Student: The target is a BppU N-terminal domain-containing protein from Ruminococcus, possibly just one domain of it.

Target sequence: MQSIKFYDELPDMEFTAGDTLKTFVVEANMDLRGTRMFVILARKTNPVEEVLSVECTLVNDRTYKVQLTSAHTKGLSEGLYEMHFSLRAPDGINHYDKLRGDVYVHAAGGDANG

Starting minibinder: MKNNKDSIELTFRRLYQSKESDNLMIFEIAVQIDLKTGKSKVLYHADGYPDEEFEKFFEEVESQ

Here is the predicted structure of the unmutated complex.
Amino acid sequence: MQSIKFYDELPDMEFTAGDTLKTFVVEANMDLRGTRMFVILARKTNPVEEVLSVECTLVNDRTYKVQLTSAHTKGLSEGLYEMHFSLRAPDGINHYDKLRGDVYVHAAGGDANG
Amino acid sequence: MKNNKDSIELTFRRLYQSKESDNLMIFEIAVQIDLKTGKSKVLYHADGYPDEEFEKFFEEVESQ
Repeated sequence: MQSIKFYDELPDMEFTAGDTLKTFVVEANMDLRGTRMFVILARKTNPVEEVLSVECTLVNDRTYKVQLTSAHTKGLSEGLYEMHFSLRAPDGINHYDKLRGDVYVHAAGGDANG
Repeated sequence: MKNNKDSIELTFRRLYQSKESDNLMIFEIAVQIDLKTGKSKVLYHADGYPDEEFEKFFEEVESQ
């Protein structure tokens, strides 16, 4: 049986530690005021190690800006990470089956150690 | 209009530069989330050309 590409994942991404990542814009078909959205980056180790959780900015009543800045990324080690998103409802625990994607992080300055 | 209050649709978008065509492109993925269970499914994903309205909006968001 051939491998089947799943369409419920983000495209693969890469950046260098210390980069500001290109923004995702996330638009909803309903009002998002009162919710909180987080972008999470976890190192794909065993067990998986969450290294960042950054709250996204609501730029209008239906739209989030998702951005990891150089301040967020400058301390990251080279390797493979998983990015996913969490949306939290204002009055309770939201249930959100996360959209996920692989991210490869390059070391700042190429082969630098540490 | 009859809204489906048990679900939410999110469309993730980003801009990227195509090496093949040297054009600015937009990536989109739309998901529907069942608010009762938290389970999601992809409605569609596509690459395309951004319109000028989205490019201006994206630049405004970036400048914040």

Where does the binder sit?

Tutor: Its first strand pairs with the target strand around Val25 and Glu27. Binder Phe12 meets target Val26, Phe85 and Leu99, while the binder's helix covers target Thr23, Val25 and Val59. All structures and binding changes here are computed predictions, not laboratory measurements.

Student: What does K2I/S40V/H45E do?

Tutor: It is predicted to impair binding. Binder Ile2 reaches target Met30 and Pro90, and Val40 meets target Lys98 and Leu99, but Glu45 loses the histidine's contact with target Tyr7. The binder shifts and sheds other contacts, so no single mutation can be blamed.

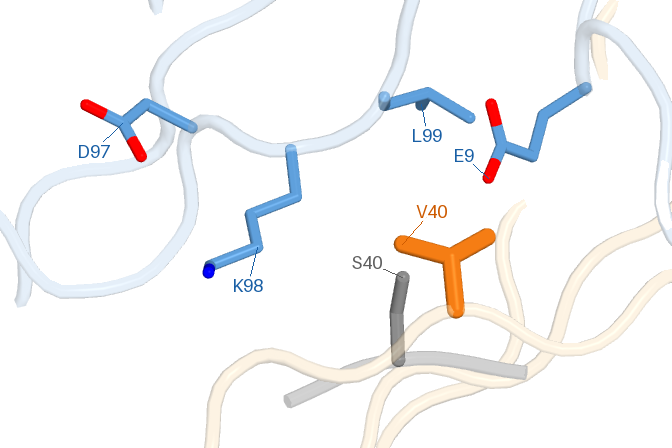
S40V near target Asp97, Lys98 and Leu99, with the old side chain gray, the new one orange and target residues blue. Only one of the repeated predictions is pictured each time, with dashes for its possible hydrogen bonds; only those that persist from model to model count as bonds in the text.

Student: And L10M/F12M/R14F/H45V?

Tutor: Predicted binding is weaker. Binder Met10 keeps target Val26 but loses Ala28 and Tyr96, and Val45 leaves target Tyr7. Binder Met12 and Phe14 broaden their contacts, apparently without compensating.

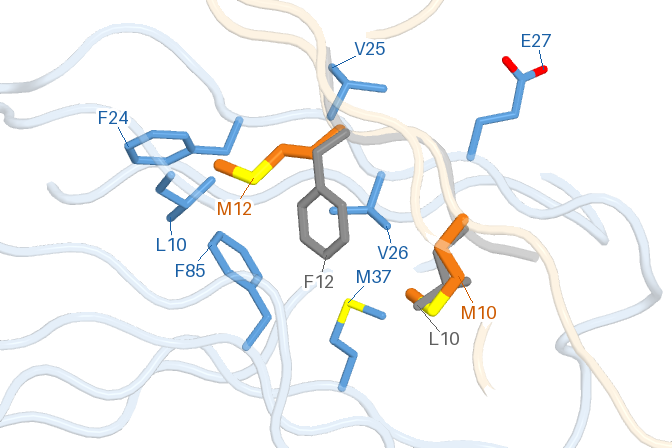
F12M and L10M beside target Phe24, Val26 and Phe85.

Student: What about R13A/V31E/G38Y/F57D?

Tutor: A large predicted loss, with no reliable placement of the binder. The mutations remove the side chains that form a salt bridge with target Glu27 and touch Thr63. Binder Glu31 may also bring charge near the nonpolar target Leu99.

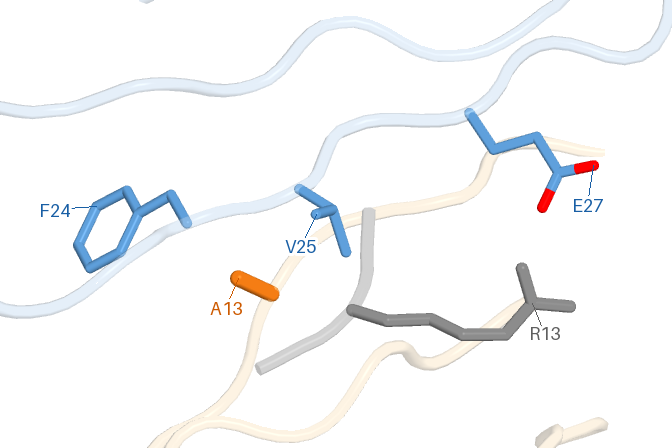
R13A with target Phe24, Val25 and Glu27.

Student: How does S7Y/E9Y/I29R/S40R fare?

Tutor: It is expected to hurt. The tyrosines leave contacts unchanged. Both new arginines hydrogen-bond to the target backbone, but they lie against target Leu99, and binder Arg40 approaches target Arg100. Positive charge may be unwelcome there.

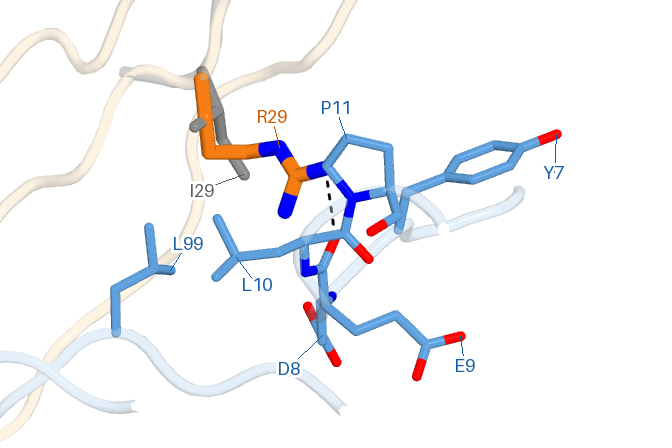
I29R near target Glu9 and Leu99.

Student: And E9D/T11V/F27W/I29L?

Tutor: This variant is predicted to improve binding and becomes the working design. Binder Asp9 adds a hydrogen bond to target Asn29. Where binder Phe27 touches only target Pro11, the larger tryptophan also reaches Glu9, Leu10 and Phe24, and hydrogen-bonds to that glutamate's backbone. Binder Val11 and Leu29 keep the existing contacts. Either addition could explain the gain.

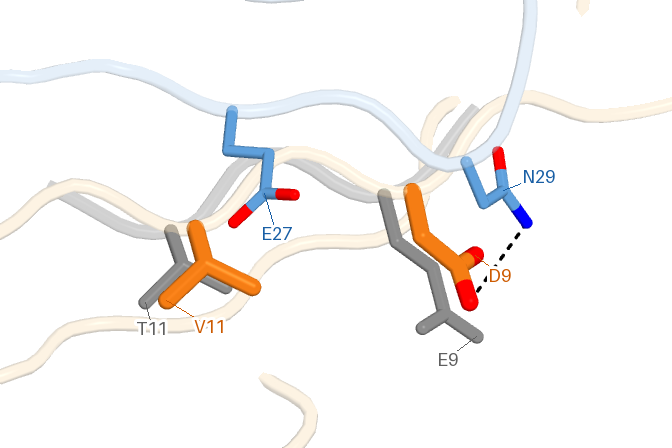
E9D and T11V alongside target Glu27 and Asn29.

Student: What happens with L10I/L29P/L35F/K41D?

Tutor: Predicted binding is far weaker, and the binder's position becomes uncertain. Binder Leu10 normally rests on target Val26 and Ala28, and Leu29 on target Leu99. Proline lacks a backbone NH and may disrupt the binder's second strand, though its effect isn't isolated.

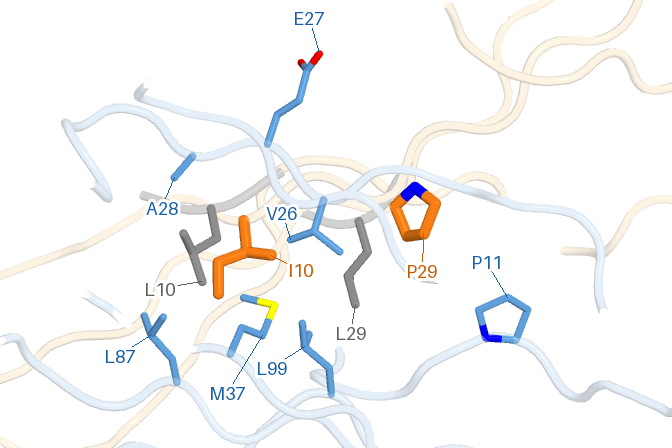
L10I and L29P with target Val26, Ala28 and Leu99.

Student: And W27Y/L29N?

Tutor: A predicted loss. Binder Tyr27 holds none of the tryptophan's contacts, Asn29 trades target Leu99 for Glu9, and the binder moves. This largely nonpolar patch probably prefers the more hydrophobic pair.

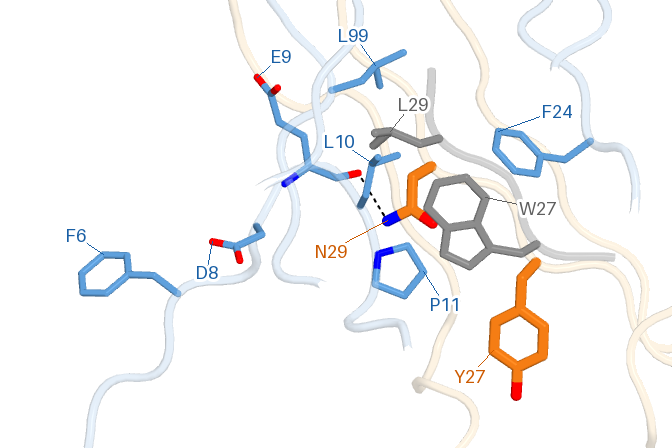
L29N and W27Y near target Glu9, Phe24 and Leu99.

Student: What of I8T/D9S/L29M/F54V?

Tutor: It is predicted to impair binding. Binder Thr8 loses target Ala28, Ser9 keeps only backbone hydrogen bonds with target Asn29, and Val54 falls short of target Val25. Smaller side chains plausibly leave gaps, although binder Met29 adds target Leu10.

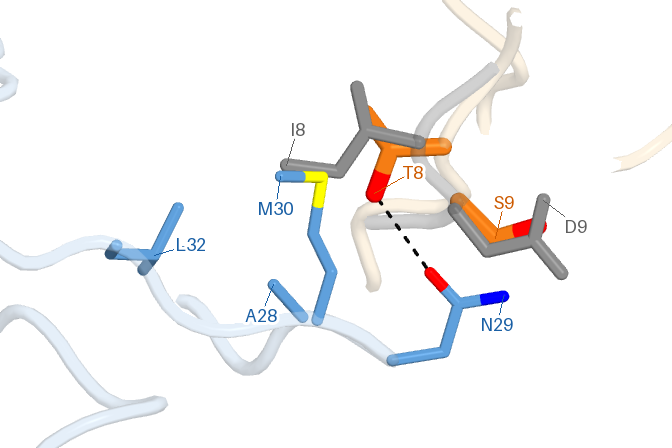
D9S and I8T beside target Ala28, Asn29 and Met30.

Student: How about F12W/R13N?

Tutor: It is expected to hurt greatly, and no dependable complex emerges. Tryptophan may be too bulky for the space among target Val26, Phe85 and Leu99, while neutral asparagine cannot keep the salt bridge to target Glu27.

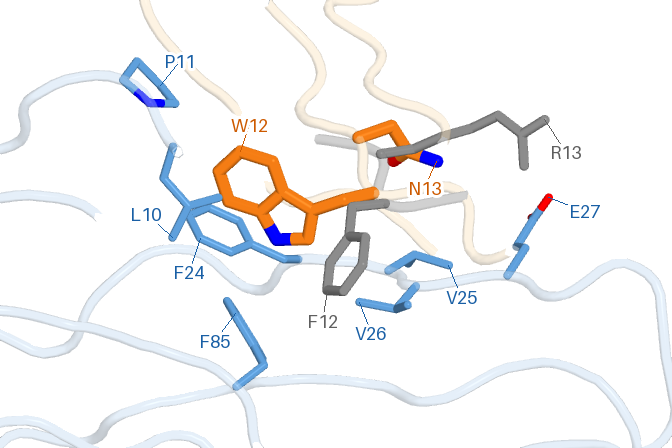
F12W and R13N with target Val26, Glu27 and Phe85.

Student: And K41I/V42L?

Tutor: Predicted binding is much weaker. Binder position 41 has no stable target contact either way, and Leu42 loses the valine's contact with target Phe6. The binder shifts, taking its Trp27 off target Phe24 and its Leu29 off target Leu99, so the harm may be largely indirect.

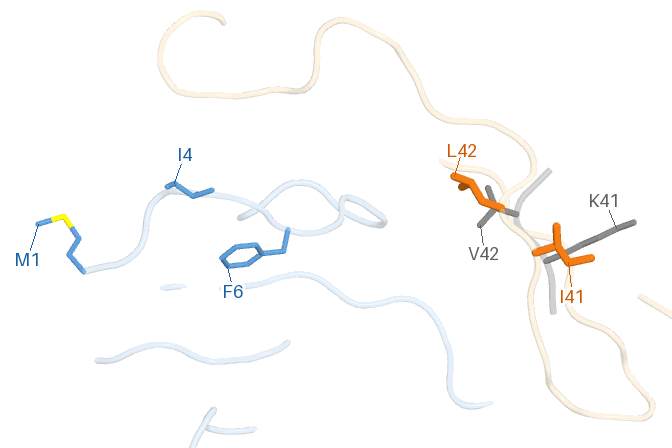
V42L and K41I near target Met1, Ile4 and Phe6.

Student: What does N3Q/Y16Q/F57L/F58R do?

Tutor: It brings a large predicted loss. Binder Phe58 covers target Thr23 and Val25, whereas arginine engages neither. Binder Leu57 moves from target Thr63 to Val25, and Gln3 finds target Asn29. Stripping aromatic rings from the helix is a likely cause.

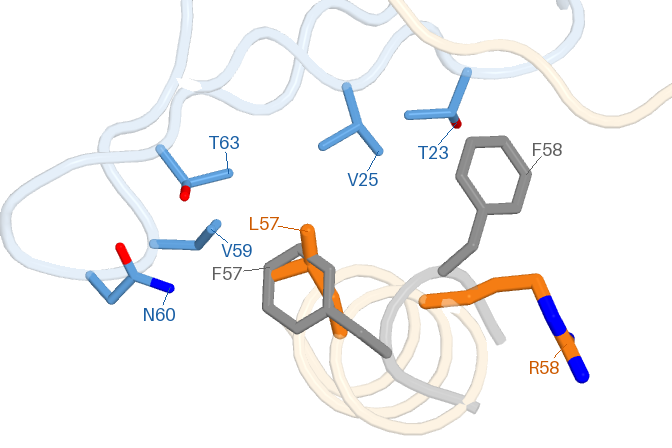
F57L and F58R facing target Thr23, Val25 and Thr63.

Student: And V11T/L29I/F57A?

Tutor: That is expected to hurt. Binder positions 11 and 29 revert to their starting residues and keep their contacts, but Ala57 cannot reach target Thr63, and binder Val61 lets go of target Lys65. This suggests a less well seated helix.

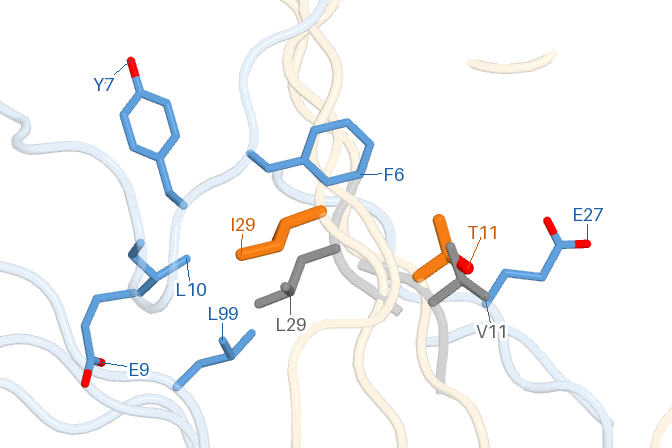
L29I and V11T with target Glu27 and Leu99.

Student: What about K2I/K39D?

Tutor: A predicted gain, and both mutations enter the working design. Neither lysine holds the target steadily. Now binder Ile2 nestles against target Met30, Thr35 and Pro90, and Asp39 forms a salt bridge with target Lys98. The binder shifts and its Leu29 leaves target Leu99, but the new hydrophobic contact and charge pairing seem to outweigh that.

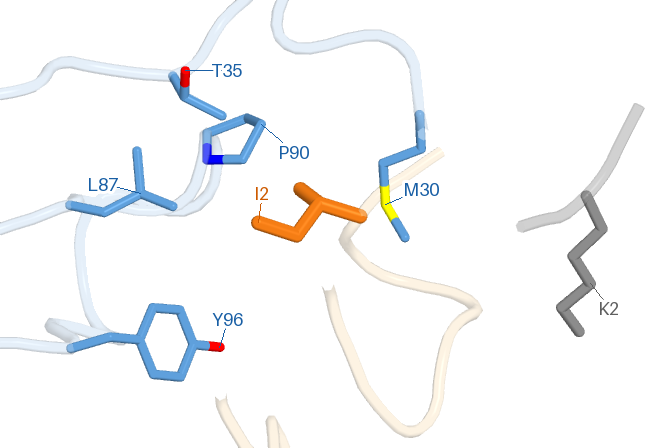
K2I near target Met30, Thr35 and Pro90, with the old binder overlaid on the new pose.

Student: How does S7T/V61K compare?

Tutor: Predicted binding is weaker. Binder position 7 still only grazes target Met30. Binder Lys61 loses the valine's close contact and backbone hydrogen bond with target Lys65, perhaps through charge repulsion. The salt bridge to target Lys98 also disappears.

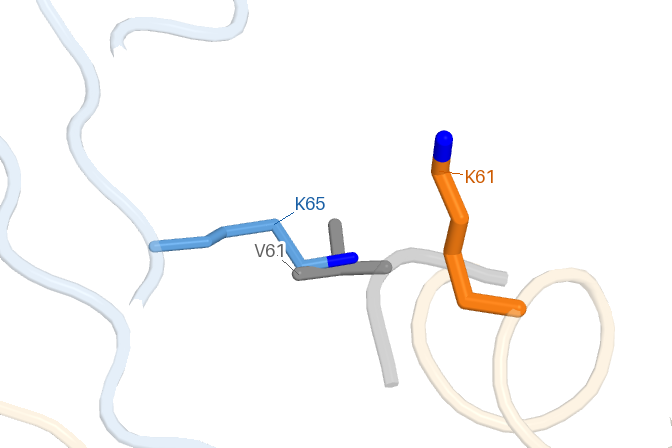
V61K beside target Lys65, with the old binder overlaid on the new pose.

Student: And M1S/R13K/S40V?

Tutor: It is expected to help, and becomes the working design. Binder Lys13 keeps the backbone pairing and the salt bridge, and also lies against target Glu27. Binder Val40 settles onto target Ile4, Lys98 and Leu99, a surface that should suit a nonpolar group and that serine hardly reaches. Binder Ser1 only brushes the target. The credit cannot be divided.

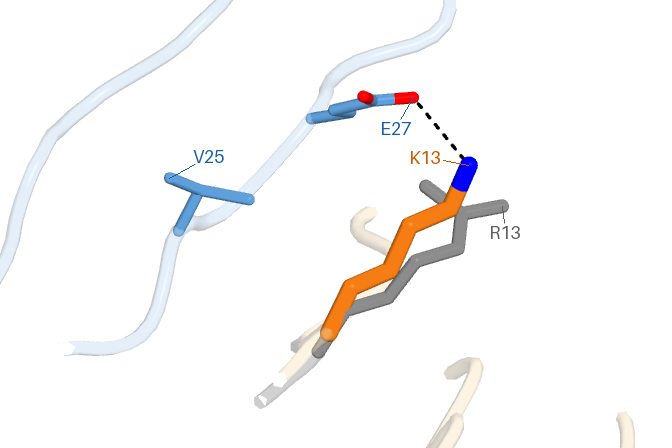
R13K with target Val25 and Glu27.

Student: What happens with I8F/F12I?

Tutor: It is predicted to impair binding. Binder Phe8 exchanges target Ala28 for Leu87 and Tyr96, while Ile12 loses target Phe6 and Phe85, and the binder moves. Isoleucine probably fills that aromatic pocket less fully.

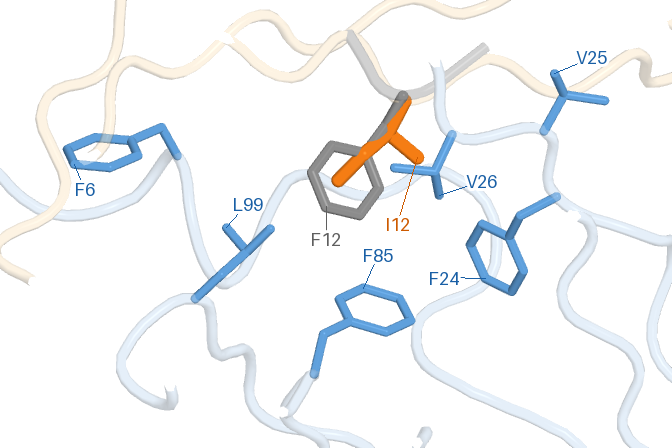
F12I among target Phe6, Phe24, Val26 and Phe85.

Student: And K5V/K13V/R14M?

Tutor: A predicted loss. Binder Val5 still touches target Met30, but Val13 and Met14 give up the salt bridges to target Glu27 and Asp12. The backbone pairing with target Val25 survives, which suggests that side chains matter here too.

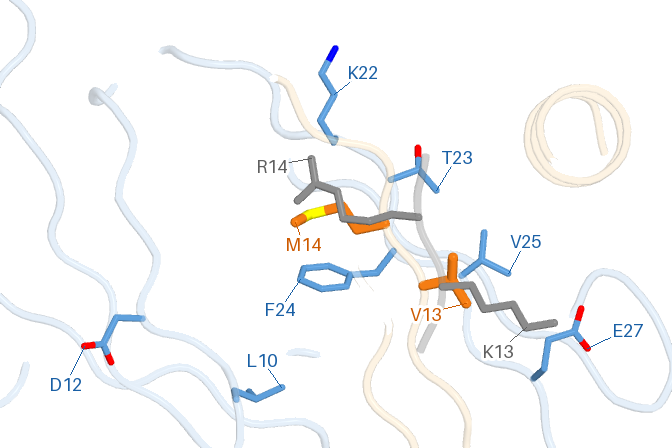
R14M and K13V near target Asp12, Lys22 and Glu27.

Student: What of K5H/D51S?

Tutor: Predicted binding is about the same, so the working design stays. Histidine touches target Met30 as lysine does, and binder position 51 has no lasting target contact with either residue.

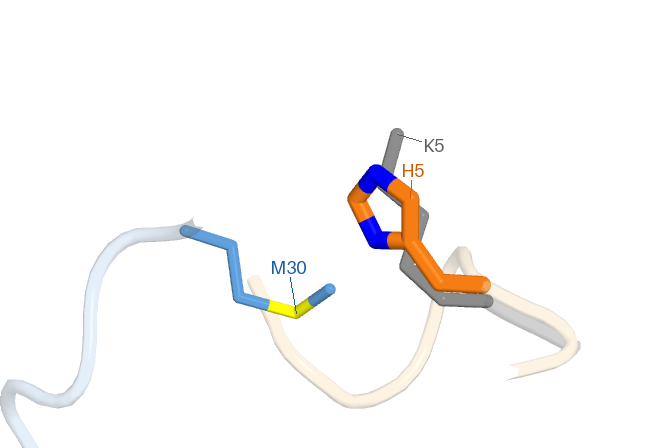
K5H beside target Met30.

Student: And K5H/R14D/H45E?

Tutor: Little change is predicted, and the variant is not kept. Binder Asp14 replaces the arginine's contacts, including its salt bridge to target Asp12, with a bridge to target Lys22, which may compensate. Binder His5 keeps target Met30, while Glu45 leaves target Glu9.

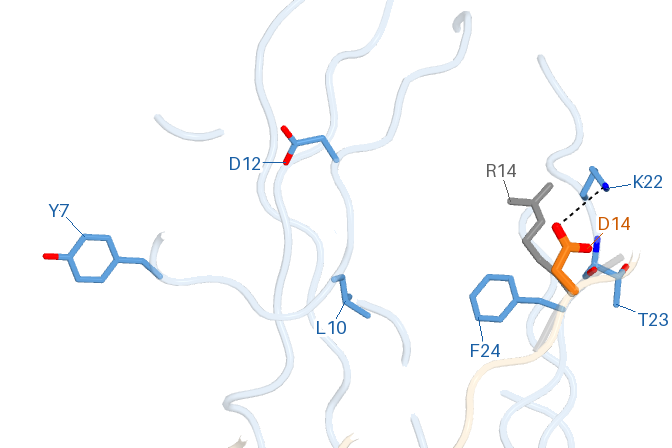
R14D with target Asp12, Lys22 and Phe24.

Student: Which design comes out best overall?

Tutor: The one combining E9D/T11V/F27W/I29L, K2I/K39D and M1S/R13K/S40V. Its predicted binding is far stronger than the starting design's, and its interface is modelled with confidence.

Final sequence: SINNKDSIDLVFKRLYQSKESDNLMIWELAVQIDLKTGDVKVLYHADGYPDEEFEKFFEEVESQ

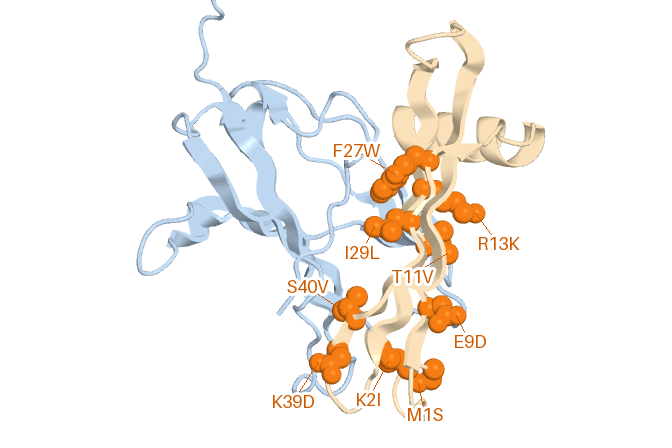
The final complex, with the target pale blue, the binder pale orange and side chains that differ from the start as orange spheres.

Student: So what does this target want from a binder?

Tutor: The predictions favor a strand paired with target Val25, Glu27 and Asn29. Along it, they favor binder Asp9 for hydrogen bonding, aliphatic residues at 8 and 10, Phe12 in the hydrophobic pocket, and a positive residue at 13 facing target Glu27. Binder position 14 appears to accept either charge.

Around that strand, they favor binder Trp27 and Leu29 near target Phe6, Ile2 by target Met30 and Pro90, Asp39 opposite target Lys98, and Val40 against target Leu99. On the helix, they favor phenylalanines at 54, 57 and 58 over the target's Val25 and Thr63 surface.

They disfavor variants that resize binder Phe12, shrink the helix aromatics, put proline or polar residues at binder position 29, or bring positive charge near target Lys65 or Arg100. These lessons come from grouped mutations, and context matters: K2I and S40V appear in a predicted loss as well as in the final design.